# Editing a nanobody against a HigA family antidote protein

A phenylalanine projects from a helix of this target, in a hydrophobic patch bordered by acidic side chains. The target is a bacterial addiction module antidote protein of the HigA family, and the binder is a nanobody.

Target sequence: MPGKSKSRTTTSRGVVRRLPKKRPPTHPGEMLLEEFLQPMGISQSAFAQRLGVSYPRLNEIVNGHRSVTPDTALRLAQVLGMSADFWLGLQQDWDLWQAMHGDGAEEISRLEPIVHGGT

Starting nanobody: EVQLVESGGGTVQPGGSLRLSCEVSGTGITIINLGWDRQAPGKQRELVATINAVGITKYADSVKGRFAISRDKDKNTVYLEMNNLKPEDTAVYYCDVLYFDLRLRRVLRSWGQGTQVTVSS

The predicted pose of the binder on its target:
């Protein structure tokens, strides 16, 4: 029943949901590693070959140091079956989070709106 | 939002078999992983089996060789074939979904209400 799952269970529910603080979204590299590569038991080197990219390119994505580009997203979609929109969406959410909490965020917050949007 | 409809639980003798099923539905979600957890009286909920988007399965050591997880081609229905059931398999079994919610832009995990499996000697 909806509304009856109010209690906190001992099972995993995602990071820090019960704490009063901000959480970053899942990086596409973390998603790739934890939910696909590790269960498959495939090395990053072997998967890079299957994906048609260099090992450093894949490793940097997995470690969160390189973005998933449209080219990479299309390759992931072809090999794994998850849509390119899924991979790019994760990257977009990550990039937005980083920008909102990065060095330029205070400057951006002080920008003056030009108009009332009318909604 | 995701809805989980579980079925197939019941009471069996040791050595018996049951098949659990779970239909996962919802708008604006992308399903990443499907599975089953269980919780026996007085114990913590534990992972039983999962199947990911590419069909890779994982099992708890205690059920390997006896249980088989599968999903149909629509990827939104998951099954657990439970064979050679033992009294220690007695638990409430929960359908488990990992999904991306497009509206919230978050990876979330949800469980169903559970179905009781009782193996009595």
């Amino acid at each position: 029943m909806p509304g009856k799952s109010k209690s906190r269970t001992t099972t995993s529910r995602g990071v820090v949901r019960r704490l009063p603080k901000k959480r970053p979204p899942t990086h596409p590299g973390e998603m790739l590693l934890e939910e696909f590569l590790q269960p498959m038991g495939i090395s990053q080197s072997a998967f890079a070959q299957r994906l048609g990219v260099s090992y450093p390119r894949l490793n940097e994505i997995v470690n969160g140091h390189r973005s998933v580009t449209p080219d990479t997203a299309l390759r992931l979609a072809q090999v794994l079956g998850m849509s390119a929109d899924f991979w790019l969406g994760l990257q977009q959410d990550w990039d937005l989070w980083q920008a909102m909490h990065g060095d330029g965020a205070e400057e951006i917050s002080r920008l003056e709106p030009i108009v009332h949007g009318g909604t | 939002e995701v809805q989980l409809v579980e079925s197939g639980g019941g009471t069996v003798q040791p050595g018996g078999s049951l098949r659990l099923s779970c239909e996962v539905s919802g708008t604006g979600i992308t399903i990443i992983n499907l599975g089953w957890d269980r919780q026996a009286p007085g114990k913590q909920r534990e992972l039983v089996a999962t199947i990911n988007a590419v069909g890779i399965t994982k099992y708890a050591d205690s059920v390997k060789g006896r249980f088989a997880i599968s999903r149909d081609k629509d990827k939104n229905t998951v099954y657990l074939e439970m064979n050679n059931l033992k009294p220690e398999d007695t638990a409430v079994y929960y359908c488990d979904v990992l999904y991306f919610d497009l509206r919230l832009r978050r990876v979330l995990r949800s469980w169903g209400q559970g179905t009781q499996v009782t193996v009595s000697s």

All structures and binding changes here are computed rather than measured, reflecting how a prediction model judges each variant's interface. Numbering is sequential along each chain, with no antibody scheme.

At the start, binder I32 lies against target M31, E35, F36 and that phenylalanine, F86. CDR2 covers target P39 and M40, while CDR3 reaches target L90 and D93. Each candidate edits the baseline, the best nanobody so far.

## N33K, R105Y and R109S

Together, these edits leave predicted binding about the same. K33 replaces a hydrogen bond to target E35 with a salt bridge, while Y105 gives up a salt bridge to target D93 and rests against target G89 and Q92. S109 only grazes target S7. Gains and losses may cancel, and the baseline stays.

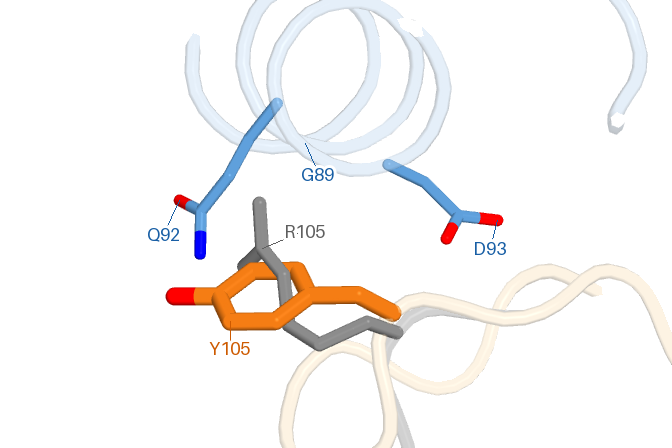
R105Y beside target G89, Q92 and D93, with the old side chain gray, the new one orange and target residues blue. The close-ups each come from a single predicted structure, whose polar contacts are dashed; only those that persist from model to model count as bonds in the text.

## T30H

T30H is predicted to diminish binding and is dropped. T30, in CDR1, sits against target F86. A bulkier ring may fit poorly there, but the candidate has no reliable pose to confirm this.

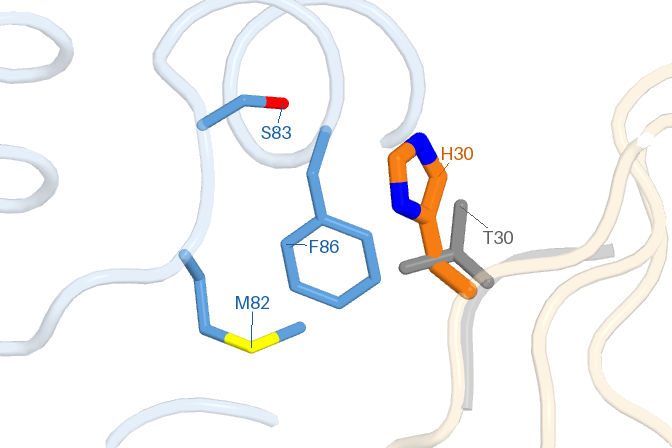
T30H overlaid on the earlier pose, with target M82, S83 and F86.

## V54L, L98Y and L108I

Predicted binding holds steady with this trio, which is not kept. L54 retains target F36 and M40 but loses target L80, Y98 moves from target E35 to M31, and I108 loses a faint touch on target R17. The packing seems rearranged without being improved.

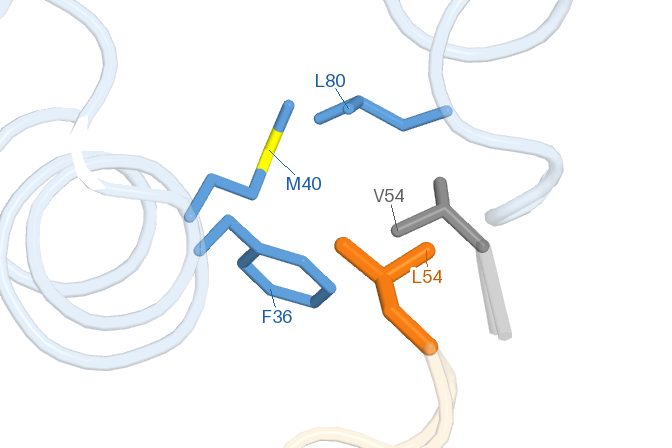
V54L with target F36, M40 and L80.

## I31L

I31L is expected to diminish binding, so isoleucine stays. This CDR1 residue only brushes target M82, and the candidate cannot be placed with confidence. The contacts do not explain the loss, though side-chain branching may matter to loop shape.

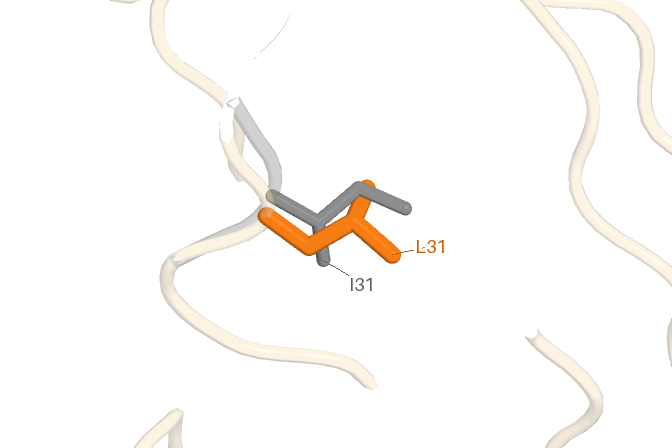
I31L overlaid on the earlier pose, with no target residue close enough to draw.

## L104I

L104I is predicted to boost binding and enters the baseline. Neither side chain at this CDR3 position holds a steady target contact. The pose shifts and binder R105 loses its hydrogen bond to the target G89 backbone, so the contacts leave the gain unexplained.

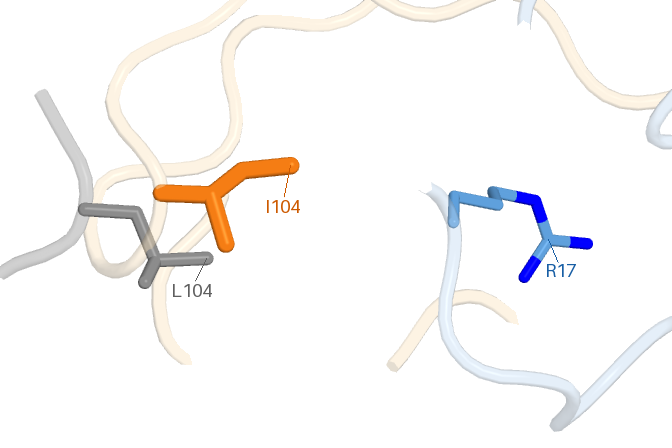
L104I with target R17.

## T30S

T30S is predicted to diminish binding sharply and is set aside. Serine lacks the methyl group of threonine, which lies against target F86, and no dependable pose emerges. Lost packing could matter in this particular background.

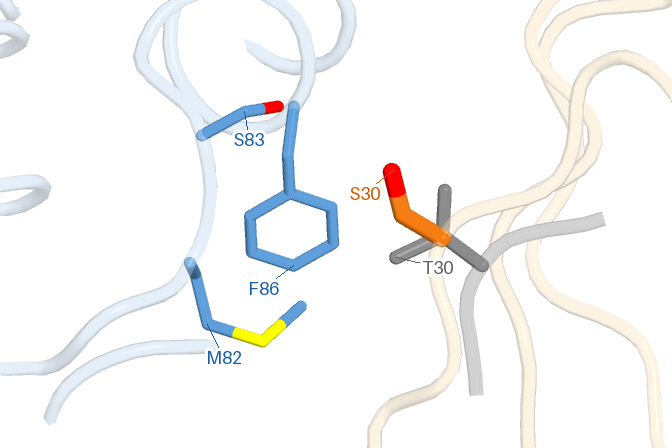
T30S with target M82, S83 and F86.

## L102Y

With L102Y, predicted binding is essentially unchanged, and the baseline stands. The CDR3 leucine has no consistent partner, and tyrosine merely skims target F86, apparently too lightly to help.

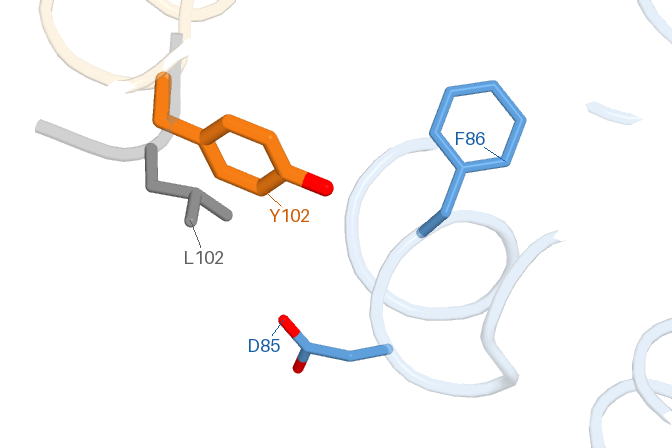
L102Y with target D85 and F86.

## T30S, F100Y and L102Y

This combination is predicted to boost binding, and all three edits carry forward. Y100 keeps the contact with target L90, adds target F86 and hydrogen-bonds to target D93. Y102 now lies against target D85 and F86, bonding to the latter's backbone, while S30 only brushes target M82 and F86. Binder R105 also gains hydrogen bonds to target Q92 and the G89 backbone.

Tyrosine plausibly suits this edge of the patch, offering a ring for packing and a hydroxyl for polar partners. CDR3's fuller coverage of target F86 may make the threonine dispensable. F100Y is never tested alone, however, so the credit belongs to the combination.

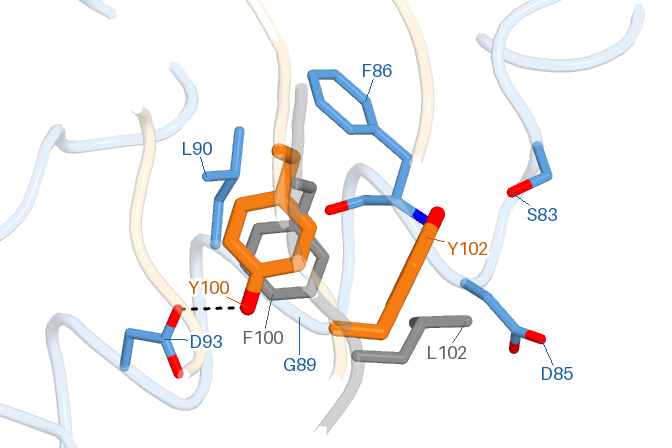
F100Y and L102Y with target S83, D85, F86, G89, L90 and D93.

## K58R

K58R makes little difference to predicted binding and is not adopted. Arginine rests more fully on target P39 than lysine does, but it keeps the same charge and finds no new polar partner.

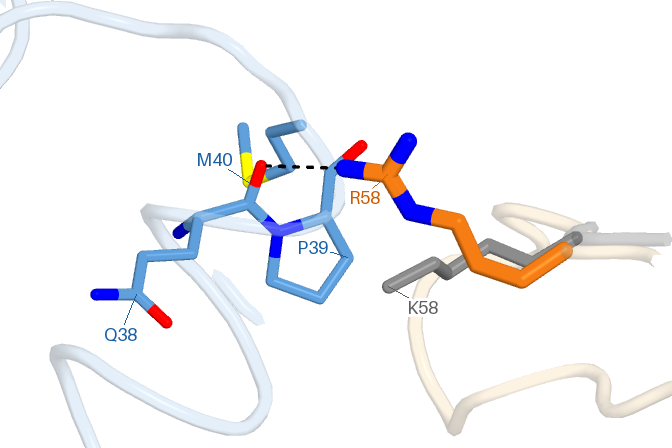
K58R with target Q38, P39 and M40.

## I56A

Trimming CDR2 with I56A is predicted to boost binding, giving a new baseline. Alanine still reaches target P39 and M40, and neighbouring binder V54 shifts from target F36 to M40. The smaller side chain may let the loop settle more comfortably.

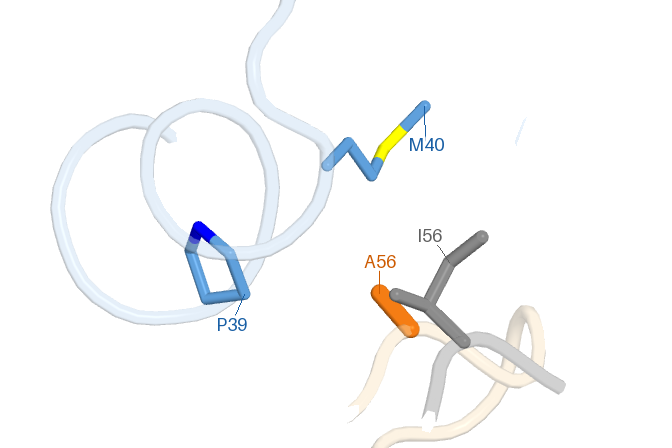
I56A with target P39 and M40.

## L98I

L98I is expected to diminish binding and is discarded. Leucine in CDR3 lies against target E35, whereas isoleucine hardly reaches it. Branching closer to the backbone probably costs that packing.

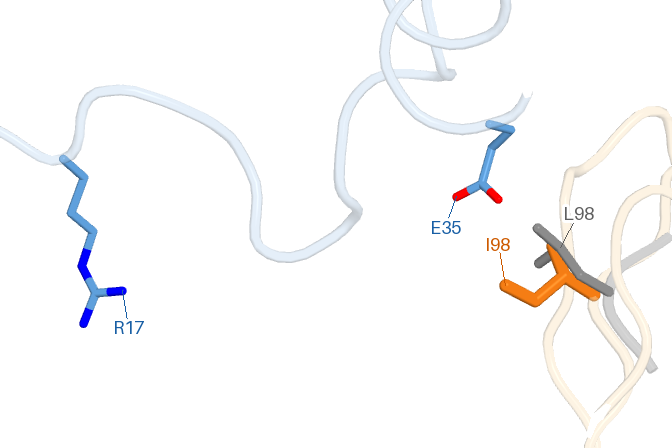
L98I with target R17 and E35.

## N52P, V107I and S110N

These edits are predicted to diminish binding greatly, and none is kept. In the baseline, N52 hydrogen-bonds to the target E35 backbone, V107 meets target M31, and S110 has no steady partner. Proline cannot donate that bond and may distort CDR2, but with combined edits and no trustworthy pose, the cause remains open.

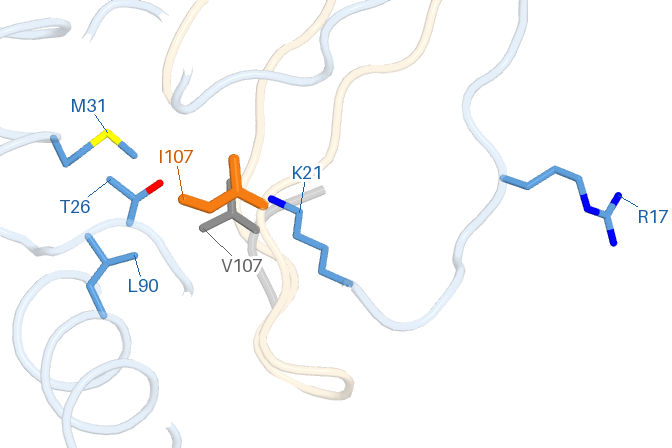
V107I with target R17, K21, T26, M31 and L90.

## R106N

Predicted binding stays level with R106N, and the baseline is retained. Asparagine loses the arginine's glancing contacts with target L19 and P20, suggesting that they contribute little.

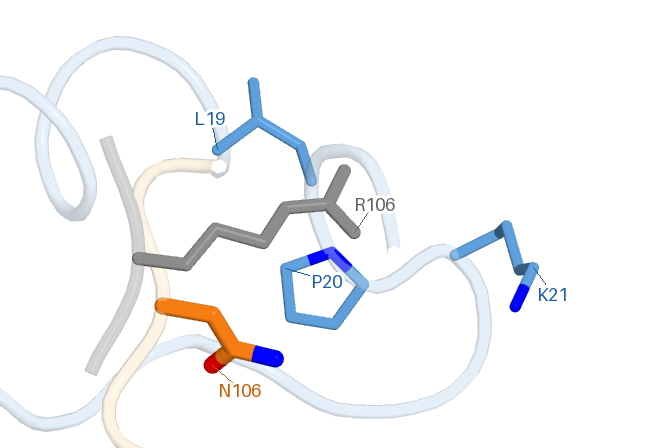
R106N with target L19, P20 and K21.

## V54Y, A56D and V107L

This set is expected to diminish binding steeply and is dropped. The baseline residues all face nonpolar surface: V54 on target M40 and L80, A56 on target P39 and M40, and V107 on target M31. Added bulk or a buried charge could be responsible, but no edit is isolated and the pose is uncertain.

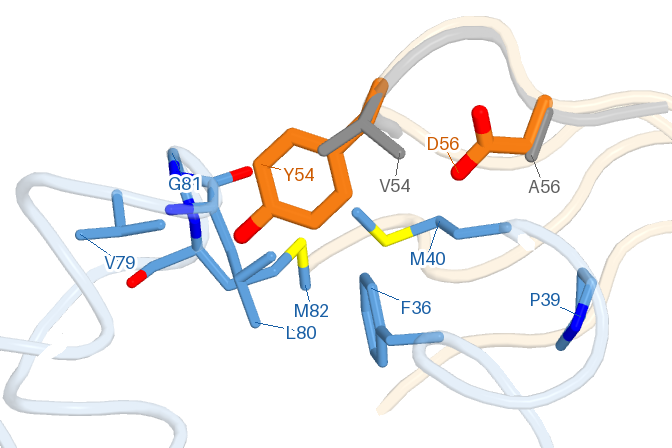
V54Y and A56D overlaid on the earlier pose, with target residues including F36, P39, M40 and L80.

## V54F, R105G and L108G

Together these are predicted to diminish binding severely, so the baseline stays. Phenylalanine may crowd target M40 and L80, where valine fits. G105 cannot reproduce arginine's bonds to target Q92 and D93, and although L108 has no steady contact, the glycines could loosen CDR3. Without a reliable pose, these remain possibilities.

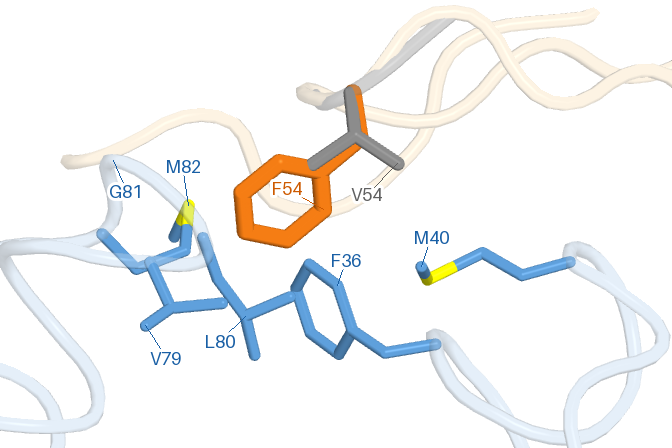
V54F overlaid on the earlier pose, with target residues including F36, M40, L80 and M82.

## A53R

A53R is predicted to diminish binding strongly and is rejected. Alanine contacts target M82, and arginine adds target F36 and G81, including a backbone hydrogen bond to G81. But in the shifted pose, binder Y100 loses its packing on target L90 and its bond to target D93, and binder Y102 loses its bond to target F86. New CDR2 contacts seem to come at CDR3's expense.

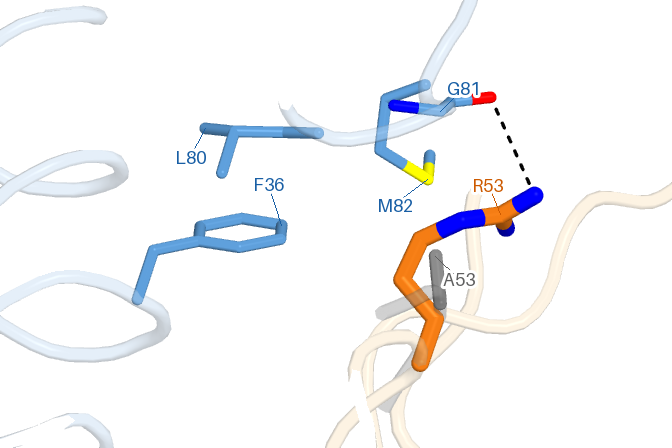
A53R with target F36, L80, G81 and M82.

## S30R

S30R is expected to diminish binding, so serine remains. Where serine grazes target M82, S83 and F86, arginine leans on M82 and bonds to the target G81 backbone. Binder Y102 meanwhile loses its hold on target D85 and F86, which likely outweighs the added contacts.

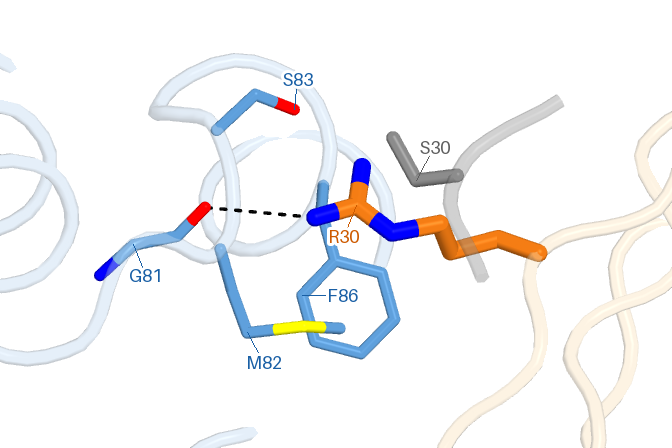
S30R with target G81, M82, S83 and F86.

## S110E

S110E has no clear effect on predicted binding and is left out. Serine has no steady partner, and glutamate only skims target R17 and R18, forming no salt bridge despite the opposite charges.

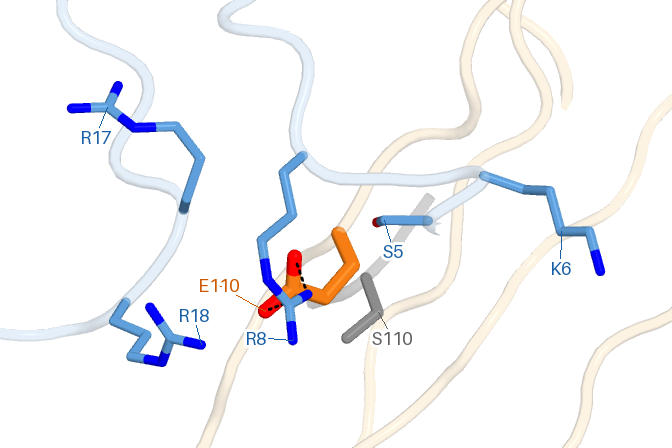
S110E with target S5, K6, R8, R17 and R18.

## R105G

R105G leaves predicted binding about where it is and is not carried forward. The hydrogen bond to target Q92 and salt bridge to target D93 disappear, while binder Y100 gains packing and a backbone hydrogen bond at target G89, perhaps compensating. This edit alone therefore cannot account for the loss seen alongside V54F and L108G.

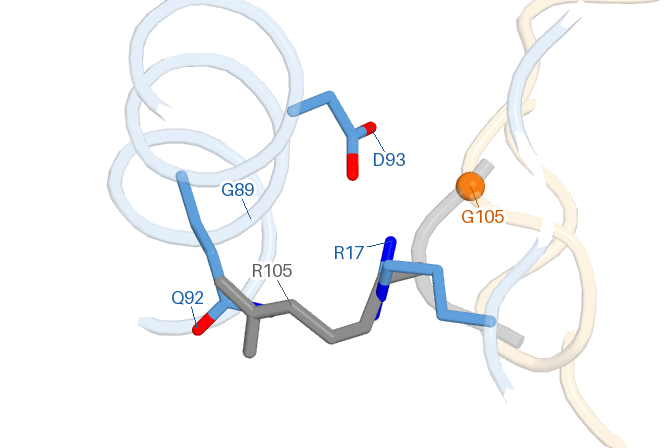
R105G with target R17, G89, Q92 and D93.

## What this target wants from a binder

The best design carries T30S, I56A, F100Y, L102Y and L104I. Together they are predicted to boost binding greatly over the start, with a confidently modelled interface.

Final nanobody: EVQLVESGGGTVQPGGSLRLSCEVSGTGISIINLGWDRQAPGKQRELVATINAVGATKYADSVKGRFAISRDKDKNTVYLEMNNLKPEDTAVYYCDVLYYDYRIRRVLRSWGQGTQVTVSS

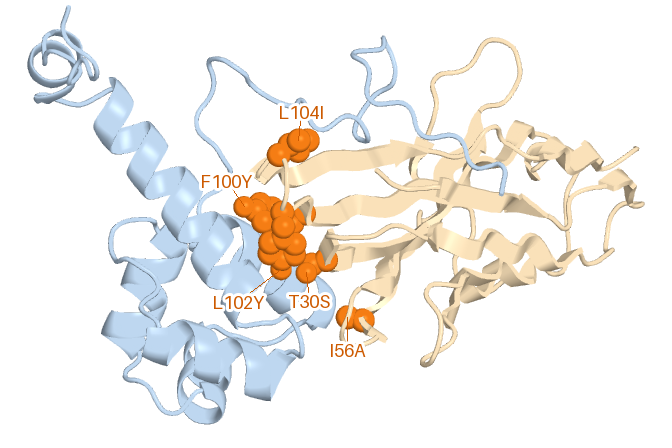
The final complex, with the target pale blue, the binder pale orange and side chains that differ from the start as orange spheres.

The predictions favor a hydrophobic centre, with binder I32 against target M31, F36 and F86, and binder V107 on target M31. Target E35 takes hydrogen bonds from binder N33 and N52, and packing from binder L98. In CDR2, the compact nonpolar A53, V54 and A56 suit the surface formed by target P39, M40, L80 and M82.

In CDR3, the predictions favor tyrosines at 100 and 102, which pack around target F86 and hydrogen-bond to target D93, S83 and the F86 backbone. Binder S30 is favored only in their company. Binder I104 helps without an evident contact, while the salt bridge from binder R105 appears dispensable.

The predictions argue against arginine at binder positions 30 and 53, where new contacts accompany lost tyrosine contacts, and against T30H, I31L and L98I. Proline at 52, aromatics at 54 and aspartate at 56 also look risky, though that evidence comes only from combined edits.